# Design review: a minibinder for a cAMP-binding protein

The target was a cAMP-binding protein from Pseudomonadota.

Target sequence: MQDFDTLPLFRQLSPDSLQLLRQGVVTAECQPGSPVLYKGQAISGAYFVLRGRLRVYSLAPNGNEATLYCIDPGETCVFALNSLFNDLRYPAWVQAEQPTTVALVPGPLYRTLFAREDAIRDLTVHTLATLVFRLMQELEQVHAYKLNQRLANLLLLQASAAGELRQTQQQLADHLGTTREVVARLLGELAADGLVATGRGLIRIRDAQRLAALIASP

Starting binder sequence: MTKEEKIKFVKLLIFLLKFFKEVLIAWNGTDFSEVNYDDPIQVKLYYQHLAVVAFIEQYERRLKELEQ

The predicted pose of the binder on its target:
Amino acid sequence: MQDFDTLPLFRQLSPDSLQLLRQGVVTAECQPGSPVLYKGQAISGAYFVLRGRLRVYSLAPNGNEATLYCIDPGETCVFALNSLFNDLRYPAWVQAEQPTTVALVPGPLYRTLFAREDAIRDLTVHTLATLVFRLMQELEQVHAYKLNQRLANLLLLQASAAGELRQTQQQLADHLGTTREVVARLLGELAADGLVATGRGLIRIRDAQRLAALIASP
Amino acid sequence: MTKEEKIKFVKLLIFLLKFFKEVLIAWNGTDFSEVNYDDPIQVKLYYQHLAVVAFIEQYERRLKELEQ
Repeated sequence: MQDFDTLPLFRQLSPDSLQLLRQGVVTAECQPGSPVLYKGQAISGAYFVLRGRLRVYSLAPNGNEATLYCIDPGETCVFALNSLFNDLRYPAWVQAEQPTTVALVPGPLYRTLFAREDAIRDLTVHTLATLVFRLMQELEQVHAYKLNQRLANLLLLQASAAGELRQTQQQLADHLGTTREVVARLLGELAADGLVATGRGLIRIRDAQRLAALIASP
Repeated sequence: MTKEEKIKFVKLLIFLLKFFKEVLIAWNGTDFSEVNYDDPIQVKLYYQHLAVVAFIEQYERRLKELEQ
């Protein structure tokens, strides 16, 4: 109970949702090297690490393991959430790297919390976006994507409901790993094409579908 | 990173993007075939949906190139 209650995210839940979570959560201890999830497994639940560390890995043809990423305390196994929303099968293996305590939130309970709680929806989207960006960075060769495609992605993923992004050109340059002058030029080009409108510290999306087409183009 | 490792990471990334797409639909309640532009939450989710779909297309092409 104390280990579970120490996760800051779960303290944000309404009292009723927290009560449901306490009644439905299952805690398990995993020894080092023990399997937690395996490739092809159908999973119905969200796994949170309370203590220890999970390793997500694949197998090379020679039988050696290749670590894809690790899951630390307070984090969830994003791949295990998959079965809550589609029937894609788990794509990797997961084992405990050290003595590990996990909390399993059963699938039906997670769906109930997702429907009721902004904090759970925000966690789910934030966790997915963070892991997507991390994996993109691991895969990124310098020649893979143009800065205009990366800028269009940032705009679509982070703009407000009004289609606005309140950031300076220098803040955008920091996000993109470039200079303010390059960002100014890219924004000017997008504005000239009618895709965005720019002002001081404000960028407004004018044509979201054409921005998405830019991301998808070779 | 070896070619085989790149293939596995790209497959993992496509899996995550497809999952992300489903999470957005689940939050919205329907797919994005009809978007209510007076609903600011639905519009924000729609923008994210557009980006996710575009990256799925991009990475599926990359996977075909790597597997050749």

All structures were computer models, and every effect on binding was predicted from them rather than measured.

## The middle of both helices

The first mutant combined L13K in binder helix 1 with A51I in helix 2. L13 had rested against target V132 and M136, and A51 against target L156 and L157. My read on the pair was a large predicted loss in affinity, so the starting sequence remained the working design.

The mutant could not be placed reliably on the target, leaving no contacts to inspect. A charge among nonpolar side chains, or a branched residue in an alanine-sized space, could each have been responsible.

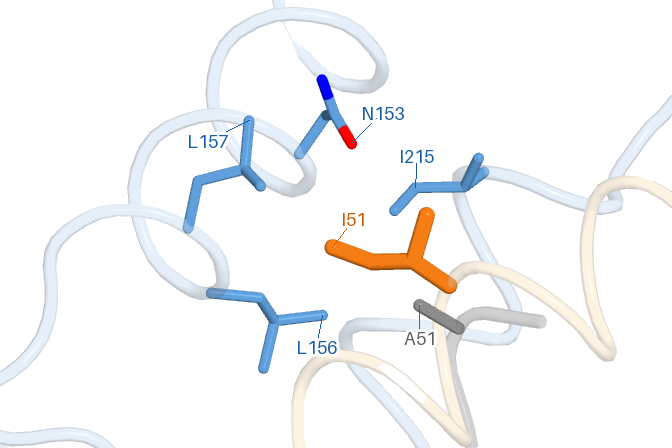
A51I beside target N153, L156, L157 and I215, with the old side chain gray, the new one orange and target residues blue. These views use one predicted model apiece and draw its polar contacts as dashes; the text follows the consensus of the predictions, so the two can differ.

## Along helix 1

F19Q replaced a binder ring that lay against target V78, L81, N82, F85 and L128. Computationally, this mutant bound comparably to the working design, and it was not kept. Glutamine retained only target N82 and F85, which suggested that the ring's wider reach was not essential.

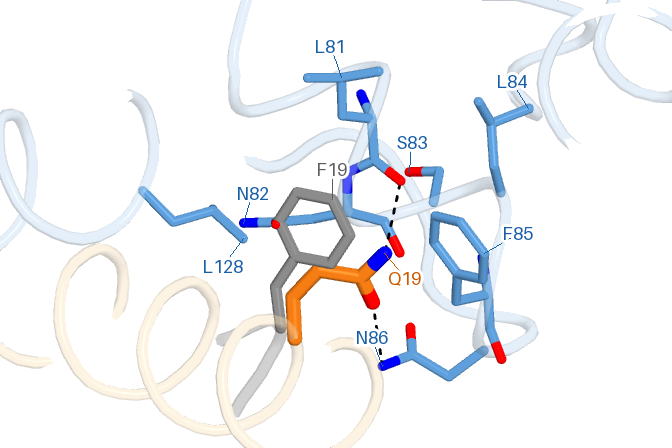
F19Q with target L81, N82, F85 and L128.

K8E and L16V came together. Binder K8 had hydrogen-bonded to the backbone of target L59, while L16 touched target F79 and L131. This mutant was predicted to bind far more tightly than the working design, and took its place.

E8 now met target S58, and V16 kept both of leucine's partners. Binder M1, L12 and F15 gained contacts with target L139, Y69 and R89, respectively. The smaller valine may have let the helix settle differently, but its effect could not be separated from the charge reversal.

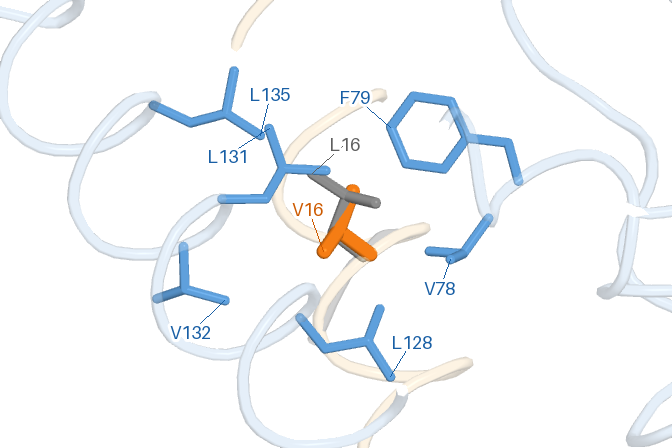
L16V with target F79, L128, L131 and L135.

## Around target F85 and the A161 loop

The next pair was V23L and V43F. Binder V23 sat among target F85, F114, T124 and L128, whereas V43, in helix 2, only grazed target A161. The pair severely hurt predicted binding and was dropped. No dependable bound arrangement emerged. Both replacements added bulk, so crowding at either site was plausible.

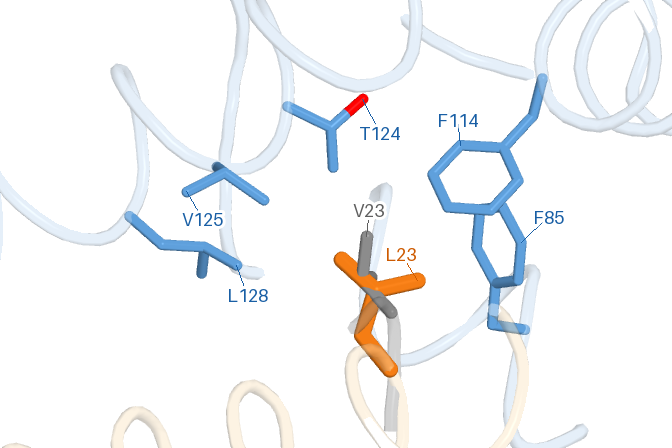
V23L with target F85, F114, T124 and L128.

P40F changed a helix 2 proline that made only glancing contact with target A161. Its computed binding was judged equivalent to that of the working design, and proline stayed. The phenylalanine found no lasting partner, which probably explained why the added nonpolar surface brought nothing.

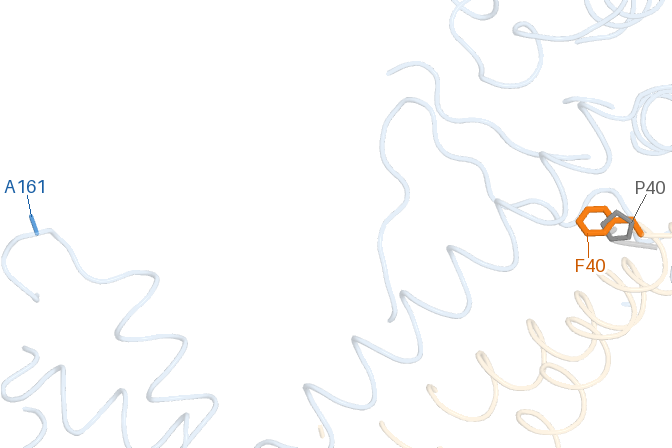
P40F beside target A161.

## The C-terminal ends of the helices

W27D was paired with Q58S. Binder W27 had covered target F114, R121 and V125. Q58 had leaned on target Y145 and hydrogen-bonded to the backbone of target I215 and S217. In terms of predicted binding, the pair was a large step backward, and neither replacement was retained.

D27 formed a salt bridge with target R121 but gave up F114 and V125, while S58 made only a hydrogen bond to target Y145. Several other helix 1 contacts also disappeared. The new polar bonds apparently could not offset these losses, or the cost of a charge beside a nonpolar patch.

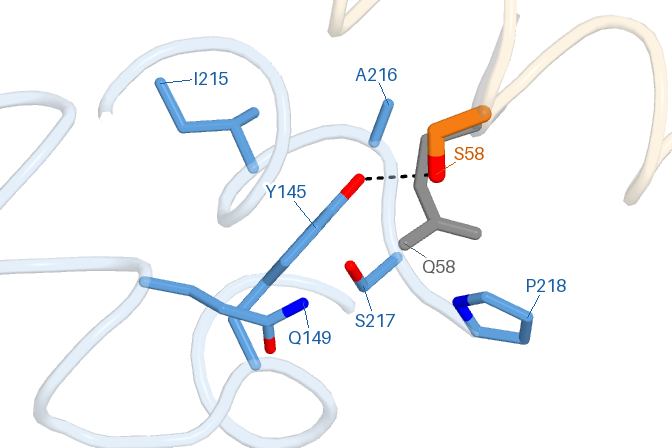
Q58S with target Y145, I215 and S217.

## The start and middle of helix 1

F9K replaced a binder ring lying against target L68, L135, E138 and L139. I read the prediction as a gain in affinity, and K9 joined the working design.

Lysine still touched target L68 and L139, and added a salt bridge to E138 and a hydrogen bond to the L68 backbone. It probably suited this mixed site because its hydrocarbon stem could lie along the leucines while its charged tip reached polar partners.

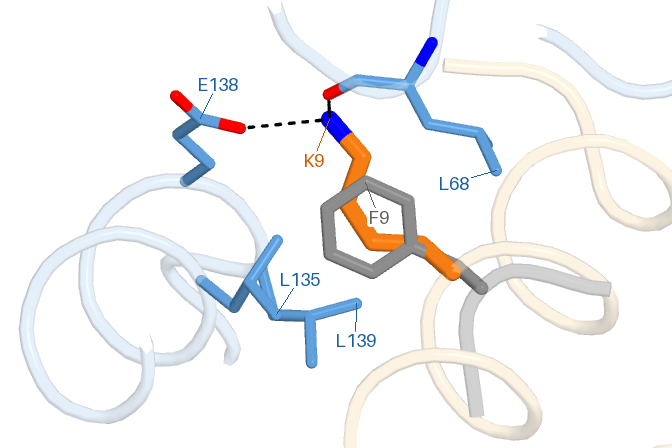
F9K with target L68, L135, E138 and L139.

Another mutant carried E8R and F19D. Binder E8 had contacted target S58, and F19 still occupied the patch around target L81, F85 and L128. In the computation it bound less favorably than the working design and was set aside.

R8 stayed against target S58, but D19 only brushed its neighbors, and binder V16 lost target F79. Since glutamine had been tolerated at position 19, aspartate's charge or shorter reach was a likelier cause than loss of the ring. Restoring a positive charge at position 8 may also have contributed.

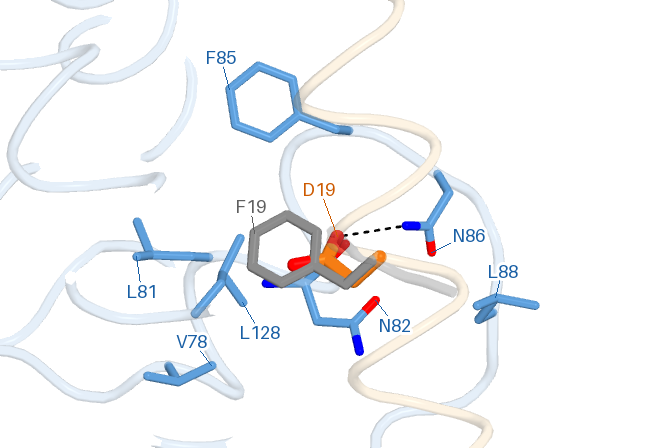
F19D with target V78, L81, F85 and L128.

## Helix 2 and the target's C-terminal region

L50V accompanied Q58L. Binder L50 had touched target A208 and Q209, while Q58 met target Y145 and hydrogen-bonded to the S217 backbone. The mutant was expected to bind about as tightly as the working design and was not adopted.

V50 shifted to target L156, L58 kept target Y145 without the hydrogen bond, and binder A54 lost target A216. Unless opposing effects cancelled, that hydrogen bond appeared dispensable.

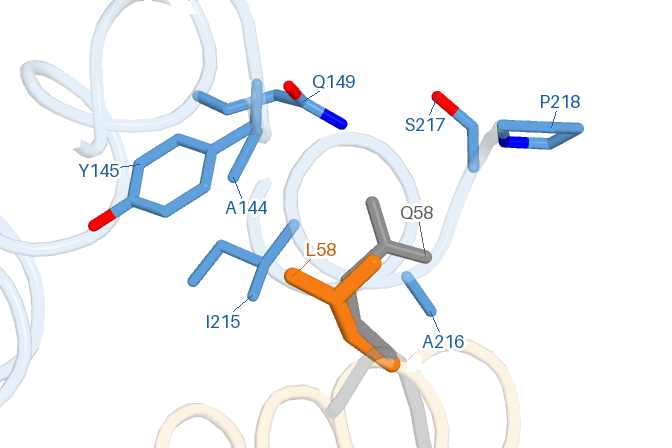
Q58L with target Y145, A216 and S217.

## Both ends of helix 1

E5F and V23I altered binder E5, which touched target A66, and V23, in its pocket of target F85, F114, T124 and L128. The pair left predicted binding essentially unchanged and was not carried forward.

F5 extended across target A66, T67 and L68, with no evident benefit, and I23 kept all of valine's partners. The pocket thus seemed to accept an extra carbon, pointing to leucine's shape or to V43F in the earlier loss.

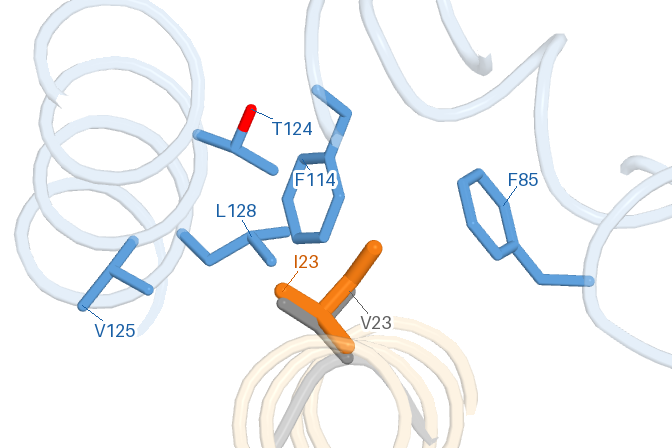
V23I with target F85, F114, T124 and L128.

M1I and E22Y involved two marginal binder contacts: M1, just ahead of the helix, skimmed target E138 and L139, and E22 skimmed target F85 and N86. Modelled binding was judged equivalent, so the working design stood.

I1 had no stable partner, while Y22 lay on target F85. Binder F19 gained target F79, but binder L12 and V23 lost F79 and F85, respectively. Contacts seemed to have been merely redistributed.

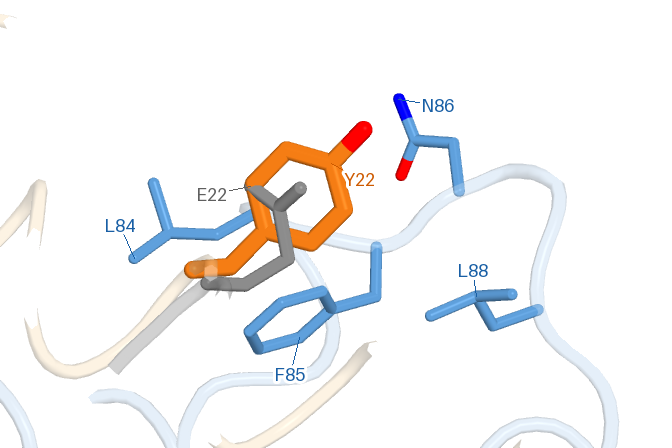
E22Y with target L84, F85, N86 and L88.

## The target's strands and the face opposite helix 2

L12F was combined with R62V. Binder L12 had nestled against target L68, Y69, F79 and L135, and R62, in helix 2, against target H143. For predicted binding, this was an improvement, and both replacements entered the working design.

F12 kept target L68, Y69 and L135, left F79, and reached V56 and P91. V62 still touched target H143. Nearby, binder F19 gained target F79 and binder F20 gained target V132, though contacts with target N82 were lost. Fuller occupation of the pocket at position 12 was a reasonable explanation, but neither replacement was tested alone.

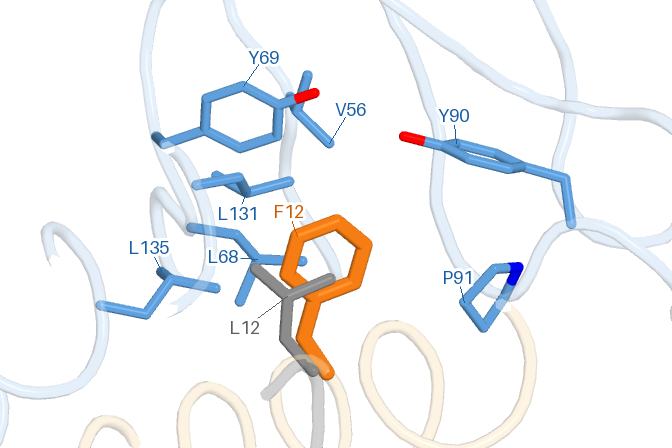
L12F with target V56, L68, Y69, P91 and L135.

F12W, in that same pocket, came with Q48M. Binder Q48 had touched target L157 and hydrogen-bonded to its backbone. My reading was a predicted loss in affinity, so F12 and Q48 stayed.

W12 exchanged target Y69 for Y90, and M48 touched target V125 and L157 without the hydrogen bond. Binder E5, K6 and K9 each lost a contact. The larger ring may have displaced the start of helix 1, although the missing hydrogen bond could equally have mattered.

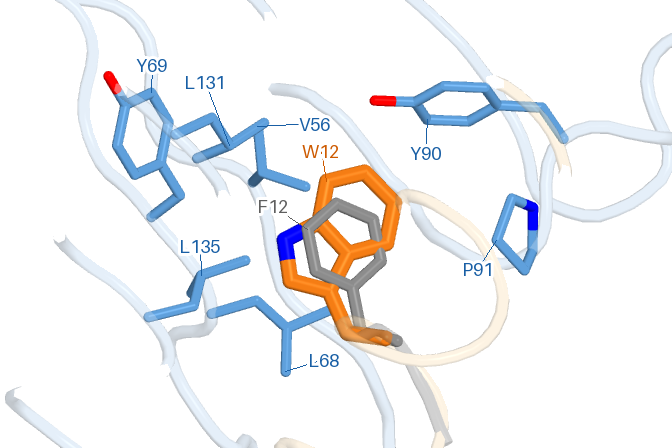
F12W with target V56, L68, Y69, Y90 and P91.

## Around target R121 and Y145

W27Q and F55N exchanged binder rings for amides. W27 had contacted target F114, R121 and V125, and F55 target V132, M136, N153 and I215. Computationally, the mutant bound on a par with the working design, which was retained.

Q27 kept only target R121, while N55 hydrogen-bonded to target Y145 and N153. Binder Q58 gained hydrogen bonds to the backbone of target I215 and S217. These bonds may have offset the lost packing. The result also suggested that removing tryptophan did not by itself explain the large loss with W27D and Q58S.

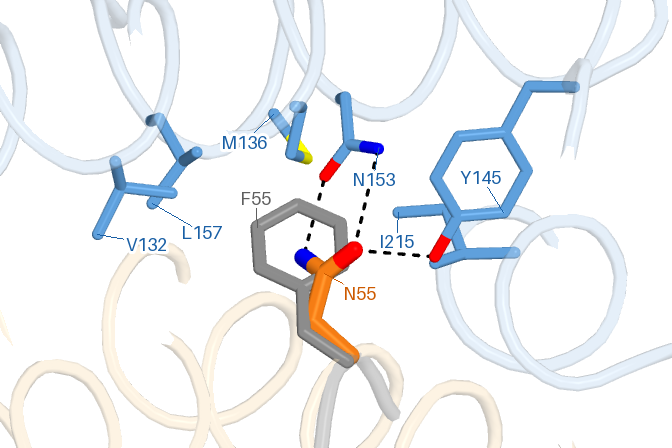
F55N with target V132, M136, Y145, N153 and I215.

Y59L shortened a helix 2 side chain that bridged target M136 and Y145. The mutant was predicted to bind less tightly than the working design and was rejected. Leucine kept Y145 but no longer reached M136, a likely reason for the loss. Contacts also shifted at binder K6 and K9, so the effect may not have been purely local.

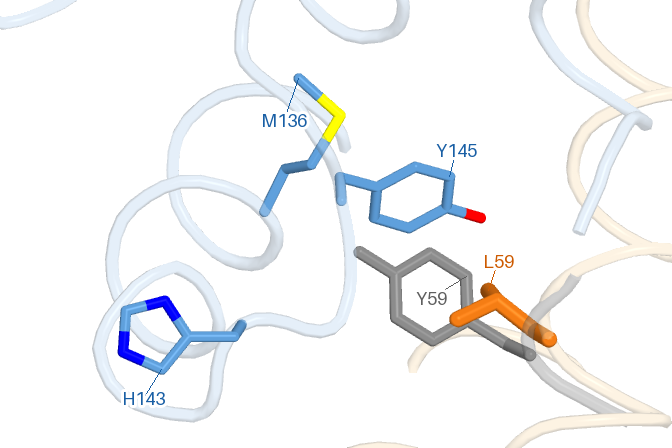
Y59L with target M136, H143 and Y145.

## The whole interface

The best design carried K8E, F9K, L12F, L16V and R62V. It was predicted to bind far better than the start, and its interface was modelled with confidence.

Final binder sequence: MTKEEKIEKVKFLIFVLKFFKEVLIAWNGTDFSEVNYDDPIQVKLYYQHLAVVAFIEQYERVLKELEQ

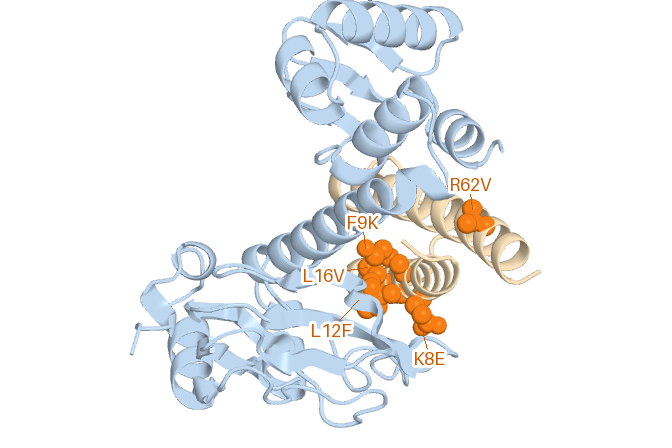
The final complex, with the target pale blue, the binder pale orange and side chains that differ from the start as orange spheres.

The predictions favored a nonpolar face on binder helix 1: phenylalanine at 12 against target V56, L68 and Y69, leucine at 13 against V132, valine at 16 beside L131, and valine or isoleucine at 23 near F114. At the start of that helix they favored lysine at 9, paired with target E138, and glutamate at 8 near target S58. On helix 2, the favored design had alanine at 51, glutamine at 48 bonding to the target L157 backbone, tyrosine at 59 spanning target M136 and Y145, and valine at 62. Of these preferences, only K9 and Y59 rested on single replacements. Binder F20 and Y47 also made broad contacts but were never varied.

Neutral amides were tolerated at binder position 19, and at 27 and 55 together, while aromatic rings at 5, 22 and 40 brought no evident gain. The predictions argued against leucine at 59. With the caution due to paired replacements, they also disfavored charge at 13, aspartate at 19 or 27, arginine at 8, tryptophan at 12, leucine at 23, methionine at 48, serine at 58, and added bulk at 43 or 51.